The target is signal peptidase I from Paenibacillus: MLDEARIANEWMERRGGIQLPSLGRSMYPFMVEGELSSFEKLNHEEARIGEVYLFVTGAGSLVCHRLHDIHGEGSLKRYIFKGDTNIVPDEPVRKEQILGRFTGTYKRKGWIPADHWKLSILTWITLNIPLWPKMVRRYLSLRRL

The starting design was an 87-residue minibinder: MSEEEKKEEKKYLKKLKKVFKKIAKYYKKGDLKKVAKEAKKAMKEAGLLKHQQMLFRFLVRQVGKNPDKAEEYATDFLERSGIYVRI

Predicted structure:
């Protein structure tokens, strides 16, 4: 496990939660580059489709994307994550790779919890409107974001 | 980590604690302008990367909520300054 993933995992075990700066654009506008996002440890609770999670990739990177599907059962269970602006899902994730659940983000006007109505609308859009990722990617390209 | 790196880290932590304690004093006085000025100065002098600046500003805000934990927040910064999440 890379130092980054190890440090995050140890902090999650010790404190039950962590705040991490976000870099990248795959969760725009749900999460924006430069915002500090909060995560809480996912103990024995089952992950829920539509929610956003912090996980470690096979390469050891920390990633935060949305859960779109769960395949298989028992030890063969795999979690299918995708960034909101991505067309292609991430490689399947095992339960052990999931460190925590997104609980909110610190935006310019303050704390926005994960169940905030604006974030709930964005969640519904990304789950139900297939063209949304392409529309957002086009917007970001035009704005150079 | 080498013995020289451990010594430099402890020296850096000491400086961080002084900065965070100074910021805590300004919060207790209600002087938010000096809080912002001191935080900006500290980040510039330390040459923080973008993600480190985001974490630093967050922890400074936590000092405002709990000034007596200033040293704890300085330690938190040192421990977490190297990590971020990709989105």
């Amino acid at each position: 496990m890379l130092d980054e993933a190890r440090i995050a995992n140890e902090w999650m075990e010790r404190r039950g939660g962590i705040q991490l700066p976000s870099l990248g654009r795959s969760m725009y506008p749900f999460m924006v580059e430069g915002e500090l996002s909060s995560f809480e440890k996912l103990n024995h609770e089952e992950a829920r489709i539509g929610e956003v999670y912090l996980f470690v990739t096979g390469a050891g990177s920390l990633v935060c994307h949305r859960l779109h599907d769960i395949h298989g059962e028992g030890s063969l269970k795999r979690y299918i994550f995708k960034g909101d602006t991505n067309i292609v899902p991430d490689e399947p994730v095992r339960k052990e790779q999931i460190l925590g659940r997104f609980t909110g983000t610190y935006k310019r006007k303050g704390w926005i919890p994960a169940d905030h109505w604006k974030l709930s609308i964005l969640t519904w859009i990304t789950l139900n409107i297939p063209l949304w990722p392409k529309m957002v990617r086009r917007y970001l390209s035009l704005r150079r974001l | 980590m080498s013995e020289e790196e451990k010594k430099e880290e402890k020296k850096y932590l000491k400086k961080l604690k002084k900065v965070f304690k100074k910021i805590a004093k300004y919060y207790k006085k209600g002087d938010l302008k000096k809080v912002a000025k001191e935080a900006k100065k500290a980040m510039k002098e330390a040459g923080l990367l973008k993600h480190q600046q985001m974490l630093f500003r967050f922890l400074v805000r936590q000092v405002g909520k709990n000034p007596d934990k200033a040293e704890e927040y300085a330690t938190d910064f040192l421990e977490r300054s190297g990590i971020y999440v990709r989105i």

All structures and changes in binding described here were computed, not measured.

## Mutant 1: Glu72Asp/Glu79Val

In the binder's fourth helix, Glu72 formed a salt bridge with the target's Arg15, while Glu79 paired with Arg14 and leaned on Trp11. The predicted effect was a probable wash, so the starting design stayed. Both bridges vanished, though Val79 still touched Trp11, suggesting that these charge pairs added little.

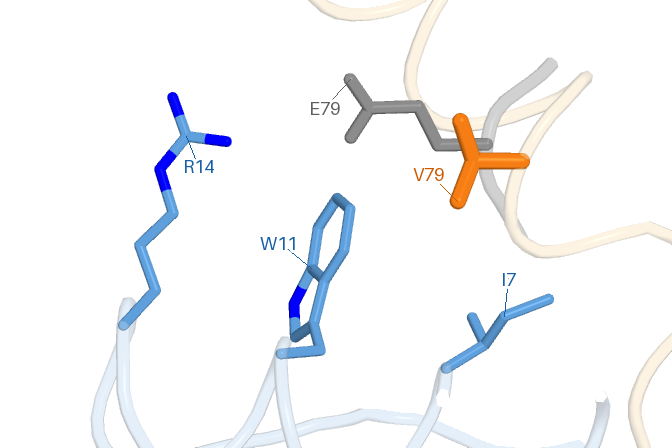
Glu79Val beside target Trp11 and Arg14, with the old side chain gray, the new one orange and the target's residues blue. These views use one predicted model apiece and draw its polar contacts as dashes; the discussion ignores those that don't recur across predictions.

## Mutant 2: Arg86Phe/Ile87Tyr

The binder's tail made backbone hydrogen bonds to the target: Arg86 with Leu62 and Cys64, and Ile87 with Leu23, Arg25 and Ser26. In the calculations, the pair appeared to compromise binding severely and was dropped. No reliable bound structure emerged to show why.

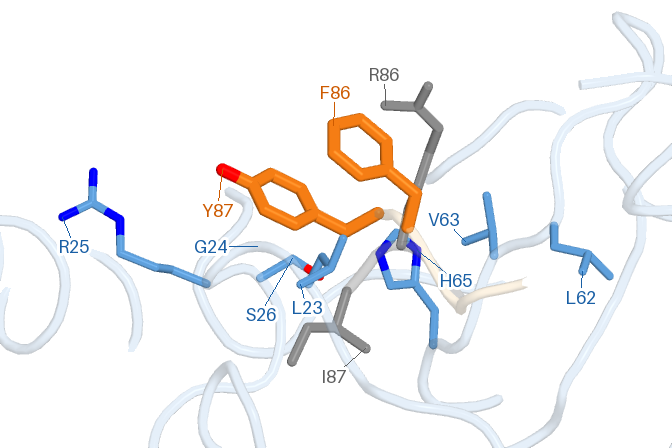
Arg86Phe/Ile87Tyr near target Leu23, Arg25, Ser26 and Leu62.

## Mutant 3: Arg80Leu/Ile83Leu

Arg80, in the fourth helix, lay against target Trp11 and Ile18 and hydrogen-bonded to Gln19. Ile83, in the following loop, touched target Glu4, Ile7, Ala8 and Leu20. These changes made a far better predicted binder, which became the best design so far.

Both leucines kept the same packing partners, while the Gln19 bond disappeared. This largely greasy surface may prefer leucine to a charged arginine, but neither change was tested alone.

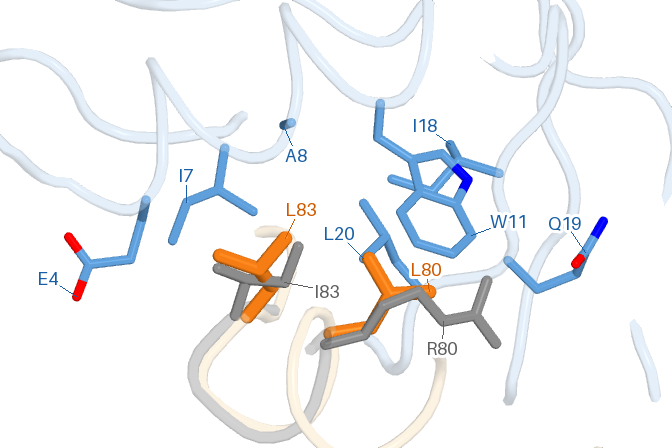
Arg80Leu/Ile83Leu among target Ile7, Trp11, Ile18 and Leu20.

## Mutant 4: Ile87Tyr

Besides its backbone bonds, the binder's terminal Ile87 nestled against target Ser22, Gly24, Met27 and Met31. With tyrosine there, predicted affinity slipped, so isoleucine stayed. Tyr87 touched more of the target and hydrogen-bonded to Ser22, but lost the backbone bonds to Arg25 and Ser26. The bulky ring may have pushed the tail out of position.

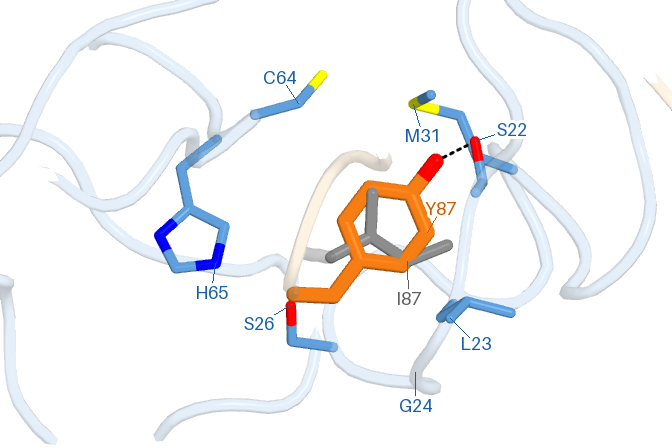
Ile87Tyr beside target Ser22, Gly24, Ser26 and Met31.

## Mutant 5: Val85Trp/Arg86Val

The tail's Val85 sat among target Leu20, Ser22, Leu54, Leu62, Val63 and Cys64, its backbone bonded to Pro21 and Leu23. Binder Arg86 continued the pairing along Leu62 and Cys64. The changes were expected to weaken binding greatly and were discarded. The binder could not be placed with confidence. Tryptophan may have overfilled valine's niche, though the second change could also have mattered.

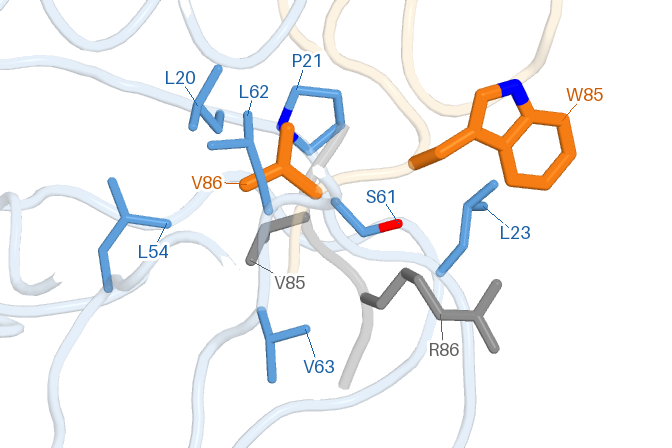
Val85Trp/Arg86Val overlaid on the earlier design's pose, near target Leu20, Leu54 and Leu62.

## Mutant 6: His51Asn/Leu83Phe

His51, in the binder's third helix, rested on target Pro21 and Leu23, while Leu83 met Glu4, Ile7, Ala8 and Leu20. With both replaced, computed binding was far worse, and neither change was kept. Asn51 lost Leu23, and Phe83 lost Ala8 and Leu20. Asparagine may have been too small, phenylalanine too large, or both.

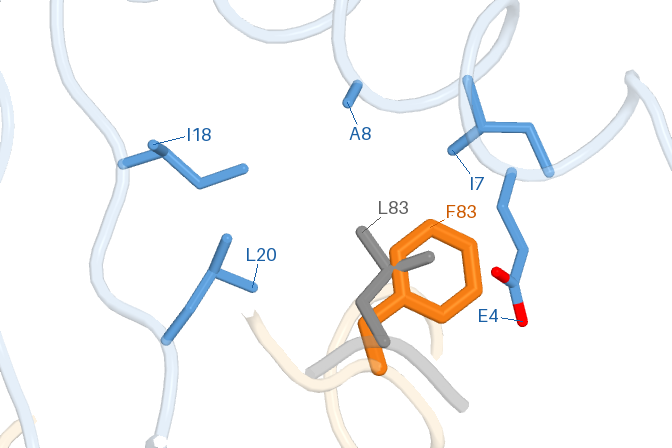
Leu83Phe near target Glu4, Ile7, Ala8 and Leu20.

## Mutant 7: His51Tyr/Gly82Asp

Here His51, on target Pro21 and Leu23, changed along with Gly82, a binder loop residue without a lasting target contact. The prediction was a probable improvement, making this the best design so far. Tyr51 kept both partners, and Asp82 only grazed target Glu4. A larger ring may cover that nonpolar patch better, although an effect of aspartate on the loop cannot be excluded.

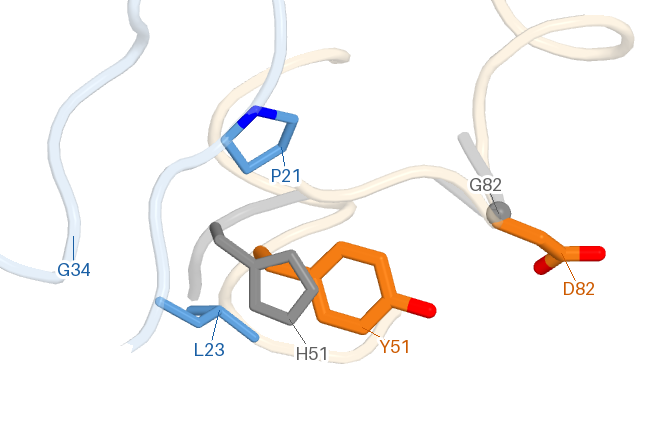
His51Tyr/Gly82Asp, shown with target Pro21, Leu23 and Gly34.

## Mutant 8: Arg86Lys

In this design, the tail's Arg86 touched and hydrogen-bonded to target Ser61, alongside its backbone bonds to Leu62 and Cys64. Lysine appeared neutral in the calculations and was not adopted. It reproduced all those contacts, as another long, positive side chain might.

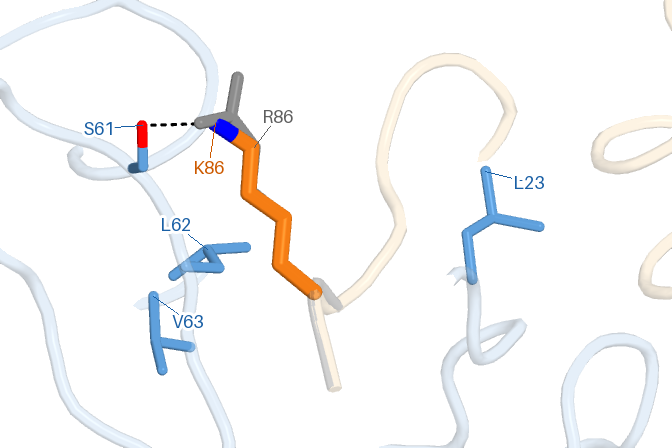
Arg86Lys beside target Ser61, Leu62 and Val63.

## Mutant 9: Met54Thr

Met54, in the third helix, lay against target Pro21, Gly34 and Glu35. Threonine made a better predicted binder and was carried forward. Thr54 kept Pro21, reached Leu36 and hydrogen-bonded to the backbone of Gly34. Its short branch probably suited this spot by offering both a methyl group for packing and a hydroxyl for the target's backbone.

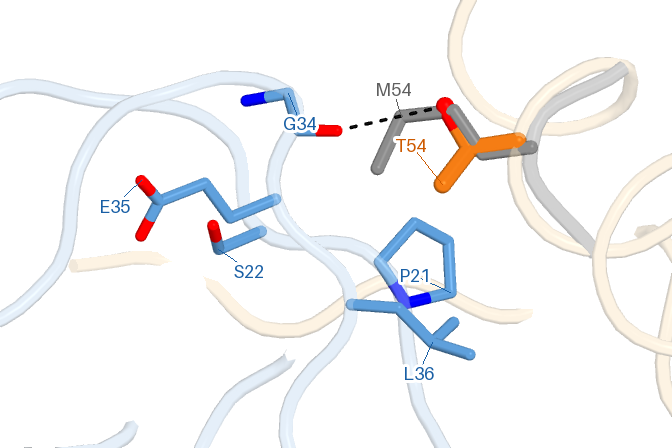
Met54Thr beside target Pro21, Gly34 and Leu36.

## Mutant 10: Glu79Asp/Val85Ser

Binder Glu79 met target Trp11 and Arg14, while Val85 filled the pocket around target Leu20, Leu54 and Val63. Predicted affinity fell sharply with these changes, and they were dropped. The complex was too uncertain to read. Since position 79 had tolerated valine, the likelier cause was polar serine in a hydrophobic pocket.

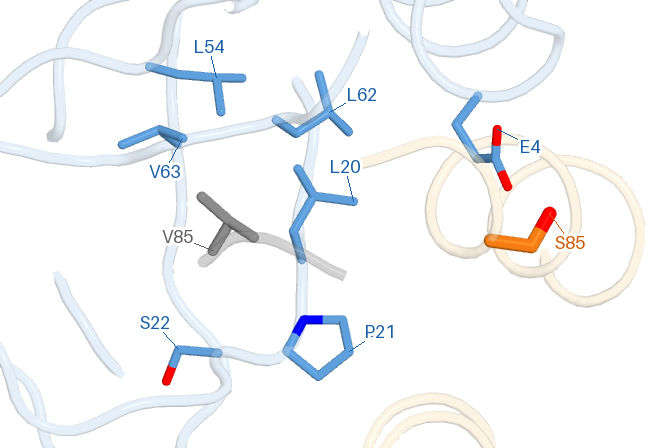
Val85Ser overlaid on the earlier design's pose, among target Leu20, Leu54 and Val63.

## Mutant 11: Leu80Phe/Leu83Val

Binder Leu80 covered target Trp11 and Ile18, and Leu83 covered Glu4, Ile7, Ala8 and Leu20. The changes were expected to weaken binding substantially, so both leucines stayed. Phe80 additionally reached Ile7, while Val83 lost Ile7 and Ala8. The ring may have crowded its neighbor away from the target's helix.

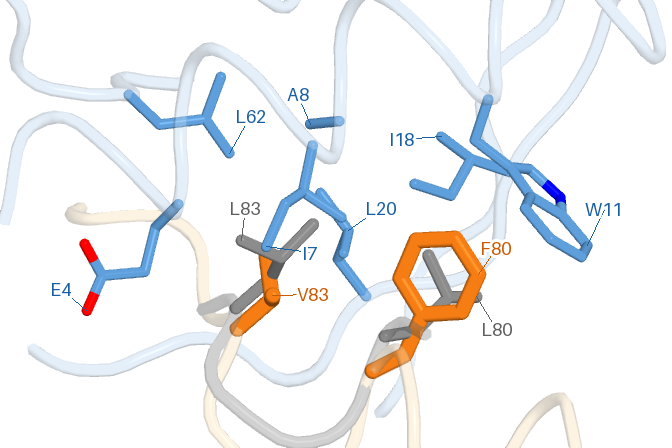
Leu80Phe/Leu83Val among target Ile7, Ala8, Trp11 and Ile18.

## Mutant 12: Val85Gln/Ile87Met

In the tail, Val85 faced the target's Leu20, Leu54 and Val63, and Ile87 faced its Met27 and Met31. Modelled binding was much worse, and the pair was set aside. No trustworthy pose was found. Burying a polar amide at position 85 was plausibly costly, but methionine's share is unknown.

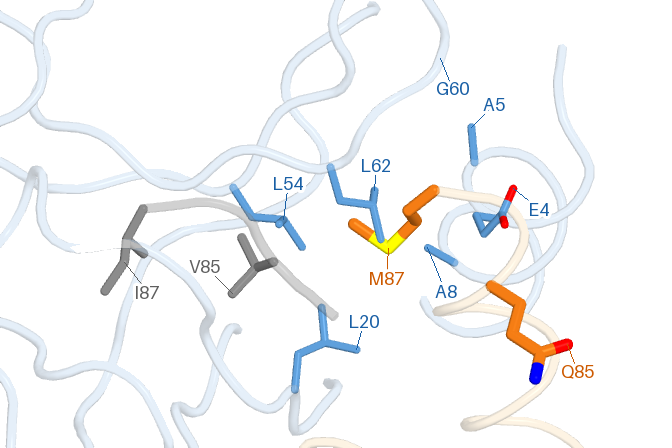
Val85Gln/Ile87Met overlaid on the earlier design's pose, near target Leu20, Leu54 and Leu62.

## Mutant 13: Leu78Phe/Arg86Lys

Leu78, in the fourth helix, had no consistent target partner. Arg86 touched target Ser61 and Val63 and bonded to the neighboring backbone. The computed result was a probable wash, and neither change was retained. Phe78 also stayed off the target and Lys86 preserved the backbone bonds, which probably explains the indifference.

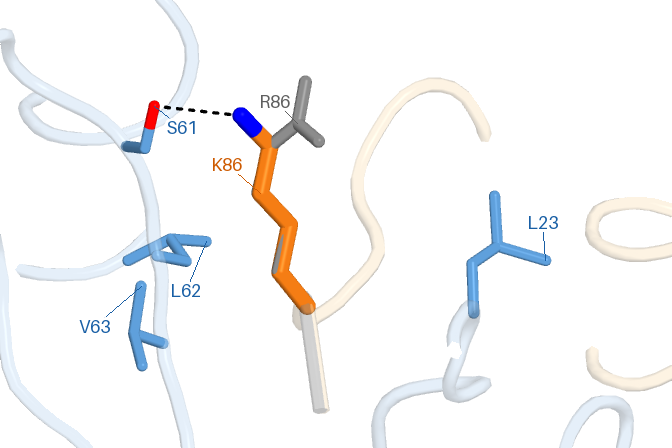
Arg86Lys near target Ser61, Leu62 and Val63.

## Mutant 14: Glu79Gln/Leu80Met

Both binder residues rested on target Trp11, with Glu79 also bridging to Arg14 and Leu80 touching Ile18. In the calculations, the pair appeared to compromise binding and was dropped. The packing partners were unchanged, and the salt bridge became a hydrogen bond. Losing that bridge had seemed harmless in mutant 1, so flexible methionine may have been the greater liability.

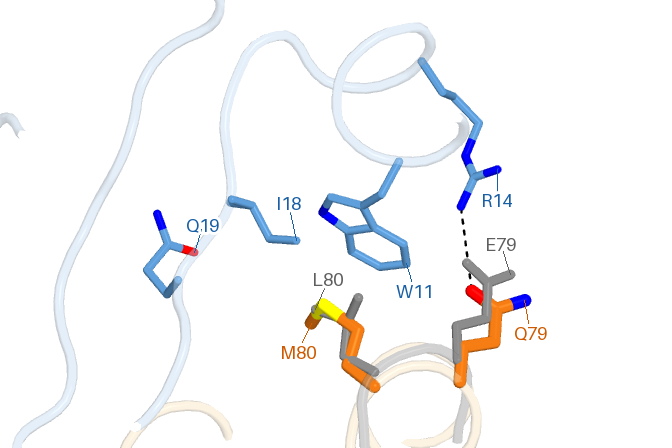
Glu79Gln/Leu80Met beside target Trp11, Arg14 and Ile18.

## Mutant 15: Leu83Val

This time the loop's Leu83, against target Glu4, Ile7, Ala8 and Leu20, changed alone. Valine gave a predicted binder about equivalent to the best design so far, so leucine stayed. Val83 gave up only Ala8. That tolerance points to Phe80, alone or combined with valine, as the problem in mutant 11.

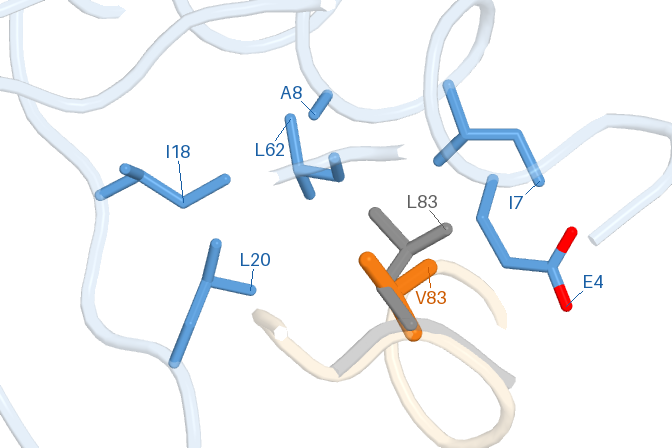
Leu83Val among target Glu4, Ile7, Ala8 and Leu20.

## Mutant 16: Arg86Tyr

The tail's Arg86 lay along target Ser61 and Val63. With tyrosine in its place, predicted affinity was roughly preserved, and arginine stayed. Tyr86 lost Val63 but kept Ser61 and the backbone bonds to Leu62 and Cys64, suggesting that the main chain mattered more here than charge.

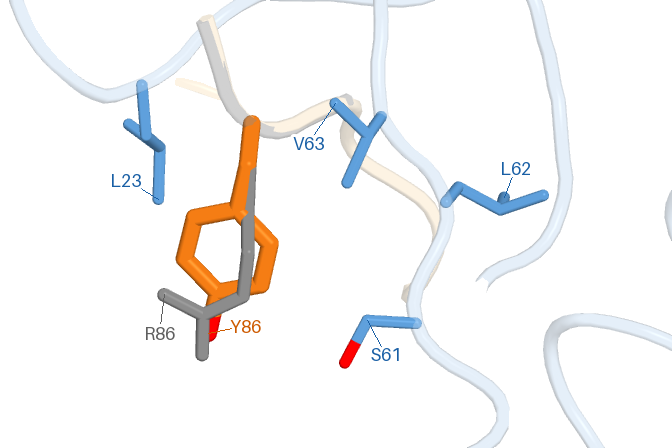
Arg86Tyr beside target Ser61, Leu62 and Val63.

## Mutant 17: Leu83Met/Ile87Gln

Binder Leu83 sat between the target's helix and Leu20, while Ile87 met Ser22, Gly24, Met27 and Met31. These changes were expected to leave binding about as it was, and were not kept. Met83 lost Leu20. Gln87 still touched both target methionines and made hydrogen bonds to Ser22 and the backbone of Gly24 and Met27, perhaps offsetting its greater polarity.

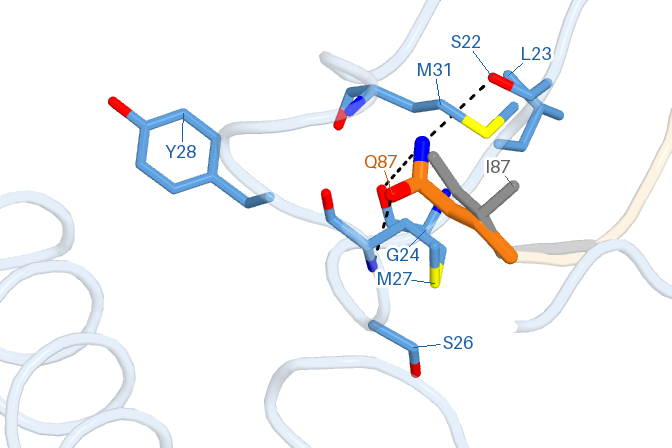
Ile87Gln among target Ser22, Gly24, Met27 and Met31.

## Mutant 18: Leu55Phe

Leu55, in the third helix, only brushed target Gln19 and Leu36. Modelled binding was essentially unaffected, so leucine stayed. Phe55 made the same glancing contacts, probably too peripheral to matter.

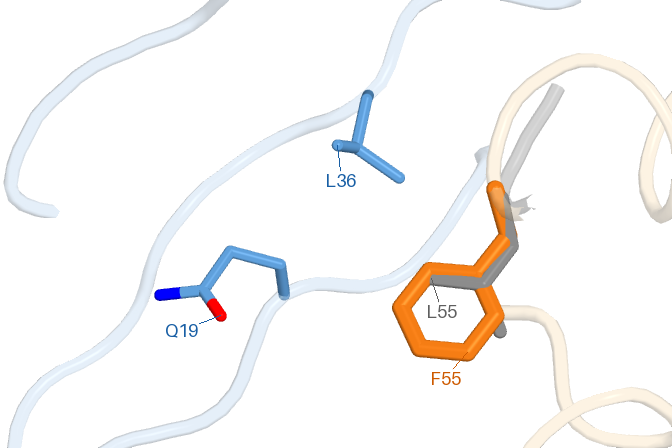
Leu55Phe near target Gln19 and Leu36.

## What this target wants

The best design overall was mutant 9, carrying His51Tyr/Met54Thr/Arg80Leu/Gly82Asp/Ile83Leu and predicted to bind far better than the start: MSEEEKKEEKKYLKKLKKVFKKIAKYYKKGDLKKVAKEAKKAMKEAGLLKYQQTLFRFLVRQVGKNPDKAEEYATDFLELSDLYVRI

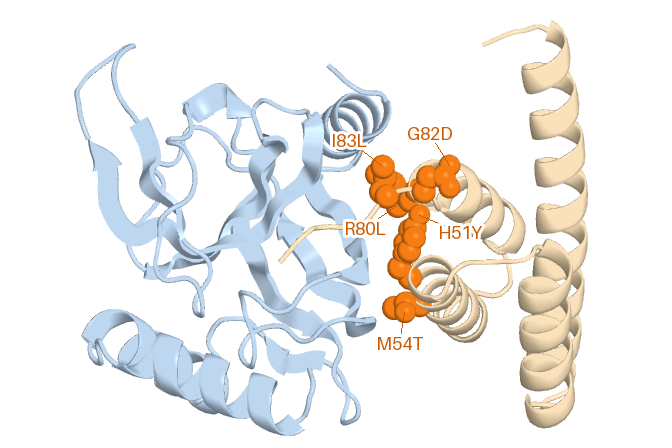
The final complex, with the target pale blue, the binder pale orange and side chains that differ from the start as orange spheres.

The predictions favor a tail whose backbone, at binder positions 85 to 87, pairs with the target's. They favor small, hydrophobic valine at 85: every mutant with a bulky or polar replacement fared far worse, though each carried a second change. Position 86 accepted arginine, lysine or tyrosine. Position 87 suited isoleucine and, in one paired change, glutamine, but did less well with tyrosine.

Against the target's Trp11 and Ile18, the predictions favor leucine at binder position 80, with a modest aliphatic residue at 83. Around target Pro21, they favor threonine at 54 and tyrosine at 51, the latter tested only with Asp82. Binder Phe58, Asp76 and Tyr84 also lined the interface but were never varied, while the salt bridges from 72 and 79 seemed dispensable. The likely things to avoid are aromatic rings at 80, 83, 85 and 87, and polar side chains at 85.